Sequence variants of an antibody Fv against a Burkholderiaceae protein

The target is the toxin co-regulated pilus biosynthesis protein Q C-terminal domain-containing protein from Burkholderiaceae.

Target sequence: MATRVTSHKTDAPDPQSSADTAVSFALVGGQSLETQLSGWAKQAGWAITWNTPDDWVVPHDYAYGTDFQSAVEKVFTQMAEDGADVRADIWKGNHSVVVDKAGVME

Starting Fv, numbered sequentially along each chain: VH: QVQLQQSGPRLVRPSQTLSLTCAISGDSVTTRNRLWSWIRQSPSRGLEWLGRTGYSTRWFNDYAVSVKSRITVNPDTSRNQFTLQLNSVTPEDTALYYCARETTRGGSPYLYFDYWGQGTLVTVSS VL: QSALTQPASVSGSPGQSITISCTGTSSGVGRLSSVSWYQQHPDKAPKVLLYEVSKRPSGVSSRFSGSKSGNTASLTISGLQAEDQADYHCSSAGFFGPSVFGGGTKLTVL

The predicted pose of the binder on its target:
Amino acid sequence: MATRVTSHKTDAPDPQSSADTAVSFALVGGQSLETQLSGWAKQAGWAITWNTPDDWVVPHDYAYGTDFQSAVEKVFTQMAEDGADVRADIWKGNHSVVVDKAGVME
Amino acid sequence: QVQLQQSGPRLVRPSQTLSLTCAISGDSVTTRNRLWSWIRQSPSRGLEWLGRTGYSTRWFNDYAVSVKSRITVNPDTSRNQFTLQLNSVTPEDTALYYCARETTRGGSPYLYFDYWGQGTLVTVSS
Amino acid sequence: QSALTQPASVSGSPGQSITISCTGTSSGVGRLSSVSWYQQHPDKAPKVLLYEVSKRPSGVSSRFSGSKSGNTASLTISGLQAEDQADYHCSSAGFFGPSVFGGGTKLTVL
Repeated sequence: MATRVTSHKTDAPDPQSSADTAVSFALVGGQSLETQLSGWAKQAGWAITWNTPDDWVVPHDYAYGTDFQSAVEKVFTQMAEDGADVRADIWKGNHSVVVDKAGVME
Repeated sequence: QVQLQQSGPRLVRPSQTLSLTCAISGDSVTTRNRLWSWIRQSPSRGLEWLGRTGYSTRWFNDYAVSVKSRITVNPDTSRNQFTLQLNSVTPEDTALYYCARETTRGGSPYLYFDYWGQGTLVTVSS
Repeated sequence: QSALTQPASVSGSPGQSITISCTGTSSGVGRLSSVSWYQQHPDKAPKVLLYEVSKRPSGVSSRFSGSKSGNTASLTISGLQAEDQADYHCSSAGFFGPSVFGGGTKLTVL
């Protein structure tokens, strides 16, 4: 089972978040990944749908940058390298992230 | 230089609680992005990570599934140390116990064990 | 069994190069991610040799090198010396998973 990150394009306008230096997306050690990513999404004006019963406890503080899409991509790329059974589909035009088990969507 | 000095009883009877202490010098148990782990070693199983404590906005723990129901790792900030308590021990818990510091370098998210205590051989027998 | 597989023993003569392998699984807890290597002399605590596959902490000889390809990581010791006789342990740590260890490899210098 491998974690995958897939970014999908739509006709909707692209959010302008890459230059927001006032917002930093960081994970806090000891707290749920799902809870923290949901907080990131709310702060950035995105929606996240968590369609897996699995969750992970973050081992220590780590910063992922100031752009929501890039930060989420880094998190799930890292999870894929770790072999986690999870995937994320990022719908840029709709400002939506959908998280599923990696092996469900054959 | 960072040093980890272990102490605690070396003989524990079955069903009792194994308790060990790891005293830290050259660092603080509260340093962020440091985790404080217990690892044990036996001839049949090799090195086995048991659990850790860390500090961020609050104290937290992370425990190996195999011992999660029996383990507690606690910091002691006033003495700059952390402890292992393993309840309900059996002879299968006989092992050489180590404390260790986990850290990252160069902005990496990945941890490794850079300093280890001297080890404590704990025997569980009647 | 250990999540990571290492040979039980390897041997070499002074001056030779030897390689110790560490094989994980294709997925799950045993997948190789960030690989570290530890040297342990008899009656001593382990000491880190390499982290993140190939990075050496300050004070570790450049005779120790590491690599990873697929599900196998390797520790190579060049210019083997008598003092290299020890046990060698690999570990893998994902950011989101627990640290796991190999079963260890005893290196004998002949």

All structures and binding effects described here are computed predictions rather than measurements.

Step 1. Heavy-chain S56T is paired with light-chain F95V. S56 touches target G29 and hydrogen-bonds to D61, while F95 lies against target V58, P59, H60, Y62 and Q78. The variant is predicted to bind more tightly and becomes the parent sequence. T56 bonds to the target G29 backbone, and V95 keeps only a backbone bond to target D82, which heavy-chain Y110 now also engages. The smaller residue at 95 may let neighboring loops settle, although neither mutation is tested alone.

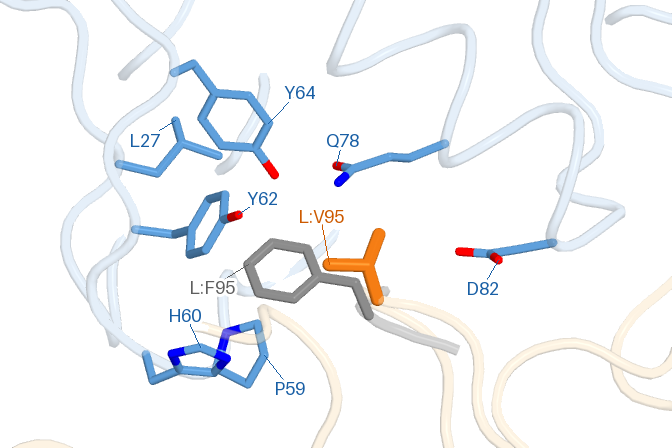
Light-chain F95V, with the old side chain gray, the new one orange and target residues, including P59, H60, Y62, Q78 and D82, blue. Dashes in these pictures mark polar contacts in a single prediction; only those that persist from model to model count as bonds in the text.

Step 2. Heavy-chain R52W and P109F replace an arginine that grazes target P59 and a proline that rests on target Y62 and bonds through its backbone to H60. Predicted binding is much weaker, and the parent sequence stays. W52 contacts target P59 and F109 adds Y64 and Q78, but heavy-chain Y110 loses its bond to target D82. The two bulky rings may displace nearby loops.

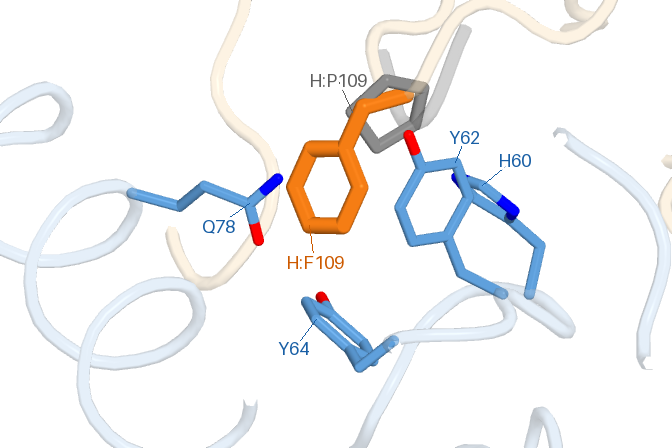
Heavy-chain P109F beside target H60, Y62, Y64 and Q78.

Step 3. Heavy-chain F60R and L111N alter residues that cover target G29 and G30, and P59 and H60, respectively. The pair is predicted to be highly damaging and is dropped. No reliable binding arrangement emerges, possibly because polar side chains replace two nonpolar contacts at once.

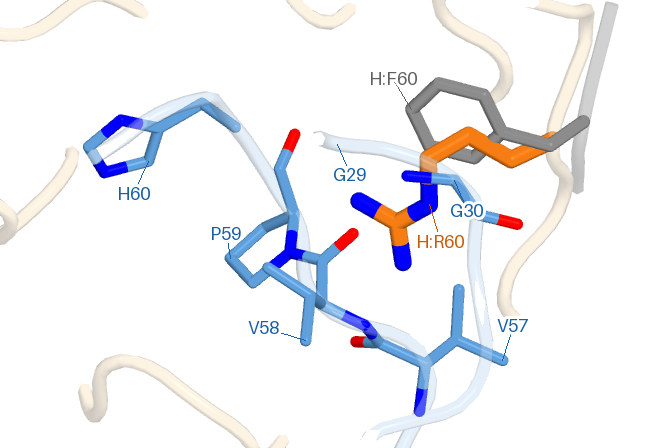
Heavy-chain F60R, overlaid on the parent pose, near target G29, G30 and P59.

Step 4. Heavy-chain N33R accompanies light-chain F96L. N33 touches target H60 and bonds to the D61 backbone; F96 sits among target L27, L33, W56, V58, P59, V75 and M79. This variant underperforms markedly in silico and is not kept. R33 retains the bond but leaves target H60, while L96 no longer reaches target L27, P59 or V75. Leucine may be too small for this hydrophobic pocket.

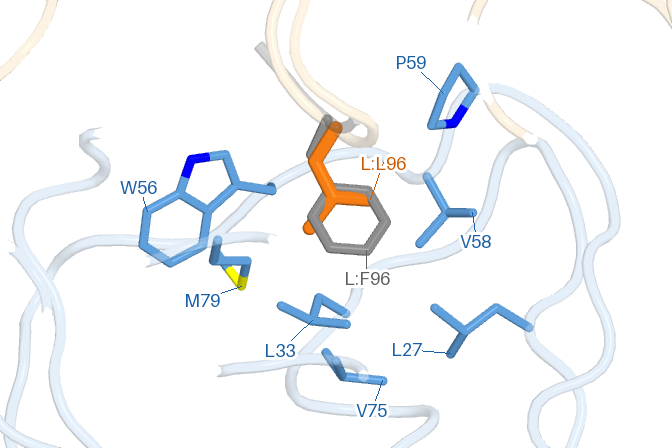
Light-chain F96L among target L27, L33, W56, V58, P59, V75 and M79.

Step 5. Heavy-chain F60R, at the contact with target G29 and G30, is combined with light-chain F96M in the hydrophobic pocket. The variant is predicted to bind far worse and is discarded. Its placement is too uncertain to assign contacts, but flexible side chains plausibly substitute poorly for two flat, rigid rings.

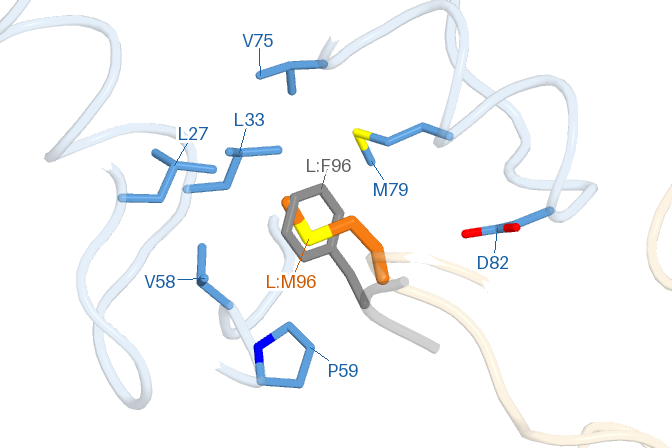
Light-chain F96M with target L27, L33, V75 and M79.

Step 6. Heavy-chain N61V changes a residue that skims target V57, and heavy-chain P109F replaces the proline on target Y62. Predicted binding is weaker, so neither is retained. V61 remains peripheral, and F109 adds contact with target Y64. The contacts do not explain the decline, though proline's restraint of the loop may matter.

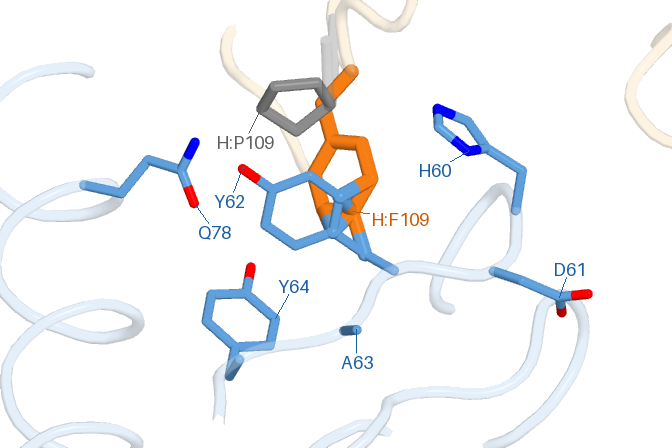
Heavy-chain P109F near target H60, Y62 and Y64.

Step 7. Heavy-chain F60Y and P109F modify the contacts with target G29 and G30 and with H60 and Y62. The combination is predicted to bind much more weakly and is set aside. Y60 adds a bond to the target P59 backbone. The F109 backbone bonds to target Y62 instead of H60, and heavy-chain G107 loses its own bond there. P109F is common to three unfavorable pairs, suggesting that proline helps align this loop.

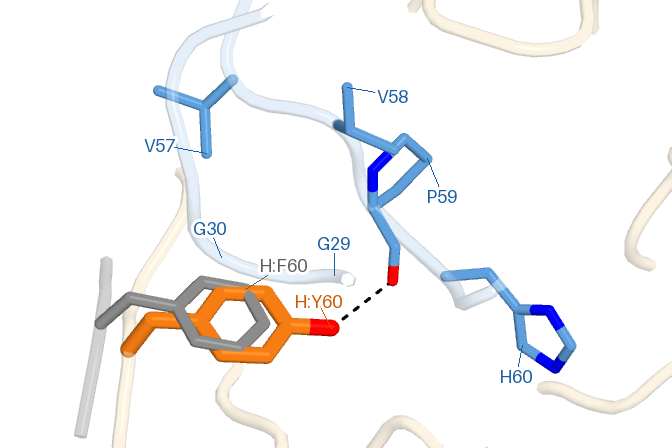
Heavy-chain F60Y beside target G29, G30 and P59.

Step 8. Heavy-chain L111E and light-chain R31K affect residues lying against target P59 and H60, and D82 and G83, respectively. The variant underperforms in silico, leaving the parent sequence unchanged. E111 gains a hydrogen bond to target H60 and K31 one to the target A80 backbone, while heavy-chain G107 releases target Y62. The new bonds may not repay the cost of partly burying a carboxylate.

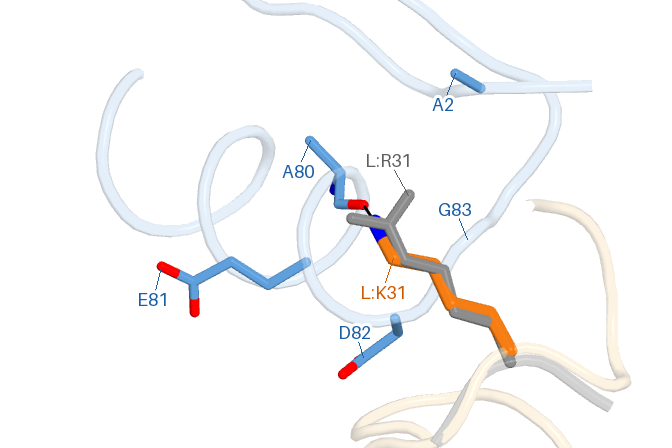
Light-chain R31K with target A80, E81, D82 and G83.

Step 9. Heavy-chain T104Y is made with light-chain S33Y. T104 scarcely reaches target H60, whereas S33 touches and hydrogen-bonds to target D82. Predicted binding is far weaker, and both mutations are dropped. Y104 engages target H60, D61 and Y62, but Y33 and heavy-chain Y110 shift from target D82 to E81. A tyrosine probably cannot fit where the serine sits.

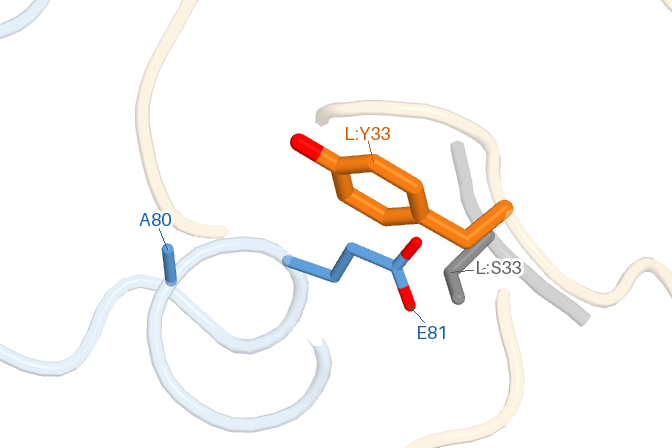
Light-chain S33Y near target A80 and E81, with the parent overlaid on the new pose.

Step 10. Heavy-chain T56S restores serine at a position bonded to the target G29 backbone, and light-chain G97R replaces a glycine with no persistent target contact. The variant is predicted to bind better and becomes the parent sequence. S56 regains its bond to target D61, and heavy-chain T57 bonds to target Q31. R97 lies against target D82 and hydrogen-bonds with it, as heavy-chain Y110 lets go. Either set of polar contacts could account for the gain.

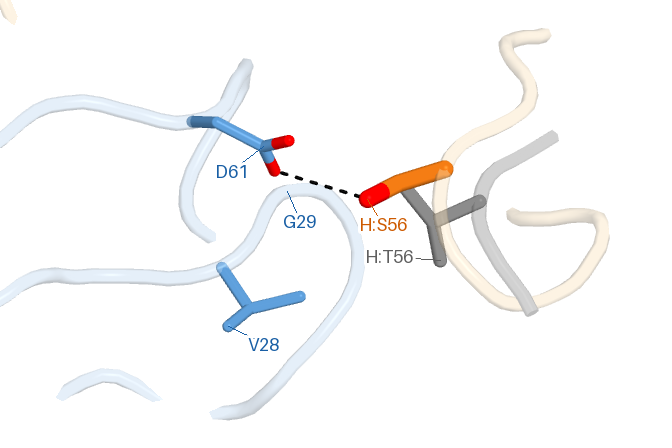
Heavy-chain T56S beside target V28, G29 and D61.

Step 11. Heavy-chain G107D is paired with light-chain F96N. The G107 backbone bonds to target Y62; F96 now contacts target L27, V75 and M79, with a backbone bond to D82. These mutations are predicted to be severely damaging and are not kept. D107 preserves its bond, but N96 touches only target W56, and light-chain R97 loses part of its hold on target D82. A polar amide likely suits the pocket poorly.

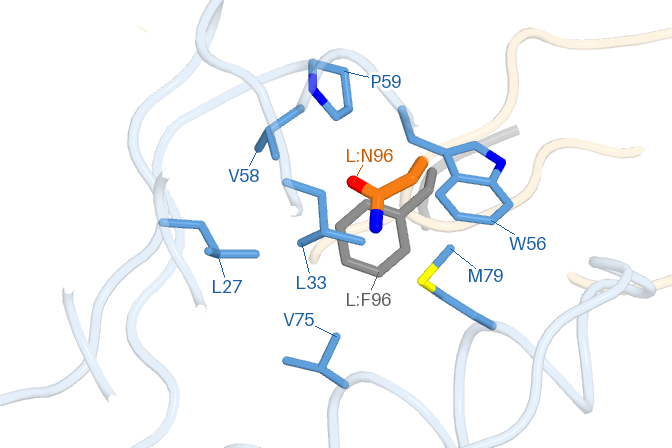
Light-chain F96N among target L27, W56, V75 and M79.

Step 12. Heavy-chain F60I and G107F replace the ring over target G29, G30 and P59 and the glycine bonded to target Y62. In silico the variant underperforms by a wide margin, so the parent sequence stands. I60 keeps only target P59, while F107 spreads over target D61, Y62 and A63. Heavy-chain S56, T57 and P109 all lose hydrogen bonds, suggesting that both loops shift.

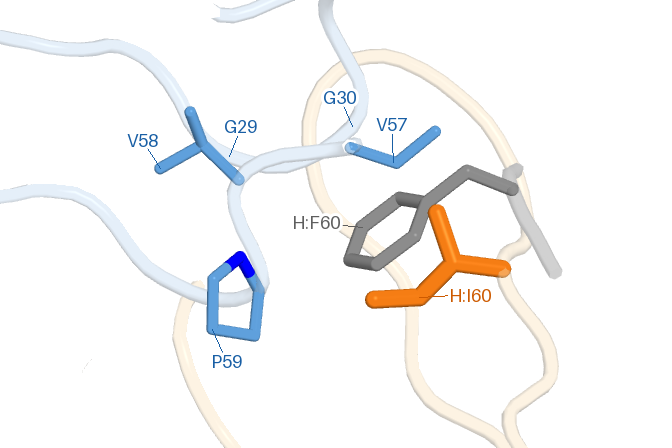
Heavy-chain F60I near target G29, G30 and P59.

Step 13. Heavy-chain S56H, beside target G29 and D61, accompanies light-chain F96V, at the contact with target L27, V75 and M79. The variant is predicted to bind much worse and is discarded. H56 keeps the serine's partners and adds target V28, but V96 touches target W56, V58 and P59 instead of the ring's partners. Valine appears too short to fill the pocket.

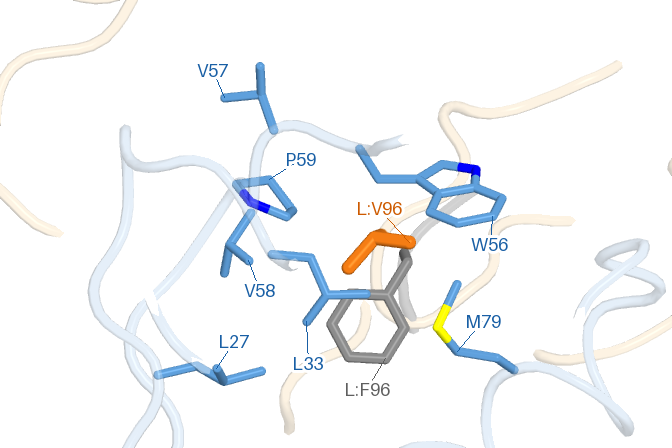
Light-chain F96V with target L27, W56, V58, P59 and M79.

Step 14. Light-chain G28D and V95A change a glycine that shares a backbone bond with target G83 and a valine that touches target Q78 and bonds through its backbone to D82. Predicted binding is stronger, and the variant becomes the parent sequence. D28 makes no lasting contact, while A95 keeps both of the valine's. Light-chain F96 gains target Q78, and light-chain R31 moves to target M1 and the E81 backbone. The benefit may therefore come indirectly, through these neighbors.

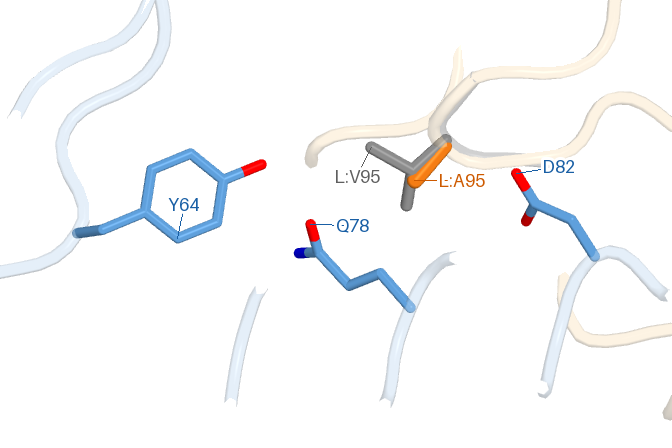
Light-chain V95A beside target Y64, Q78 and D82.

Step 15. Light-chain G94I and F96A replace a glycine that brushes target D82 and the ring against target L27, V75, Q78 and M79. The variant is predicted to bind far more weakly and is not retained. No dependable complex is obtained; alanine probably leaves the pocket empty, and isoleucine may crowd the loop.

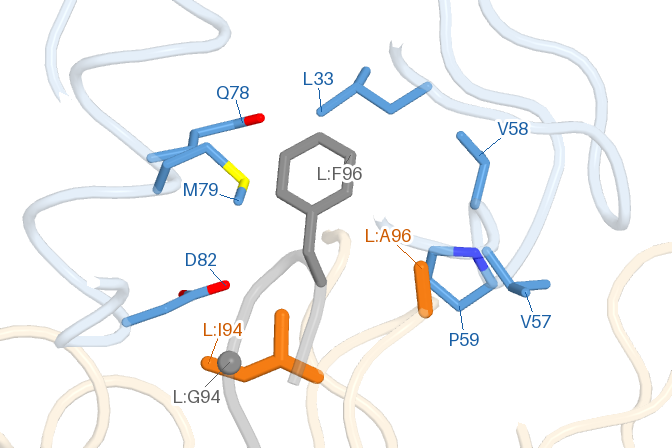
Light-chain F96A and G94I, overlaid on the parent pose, near target Q78, M79 and D82.

The best design is that of step 14, which is predicted to bind far better than the starting Fv, with a confidently modelled interface. Its net mutations are light-chain G28D, F95A and G97R.

Final sequence: VH: QVQLQQSGPRLVRPSQTLSLTCAISGDSVTTRNRLWSWIRQSPSRGLEWLGRTGYSTRWFNDYAVSVKSRITVNPDTSRNQFTLQLNSVTPEDTALYYCARETTRGGSPYLYFDYWGQGTLVTVSS VL: QSALTQPASVSGSPGQSITISCTGTSSDVGRLSSVSWYQQHPDKAPKVLLYEVSKRPSGVSSRFSGSKSGNTASLTISGLQAEDQADYHCSSAGAFRPSVFGGGTKLTVL

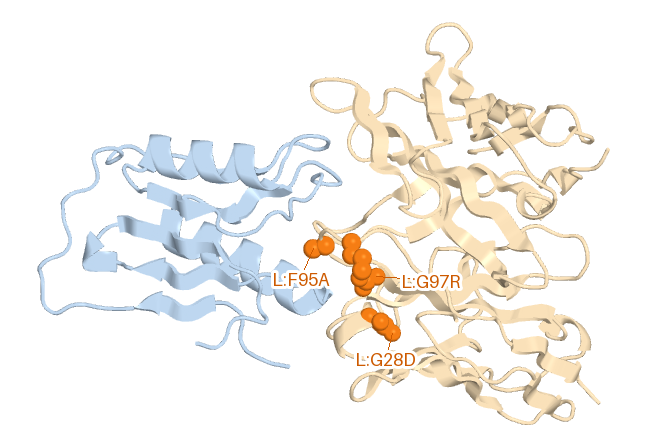
The final complex, with the target pale blue, the binder pale orange and side chains that differ from the start as orange spheres.

Because mutations come in pairs, preferences at single positions are inferences. The predictions favor phenylalanine at light-chain 96, filling the pocket of target L27, V75 and M79, and at heavy-chain 60, covering target G29 and G30. Around target Q78 and D82, they favor small residues at light-chain 33 and 95 and arginine at light-chain 97. Along target P59 to Y62, they favor keeping heavy-chain G107 and P109 for backbone hydrogen bonds and heavy-chain L111 for nonpolar contact. Target D61 is met by polar partners: a salt bridge from heavy-chain R32 and hydrogen bonds from heavy-chain N33 and S56. The predictions disfavor smaller or polar replacements for either phenylalanine, polar residues at heavy-chain 111, and aromatic bulk at heavy-chain 104, 107 or 109, even where it adds contacts.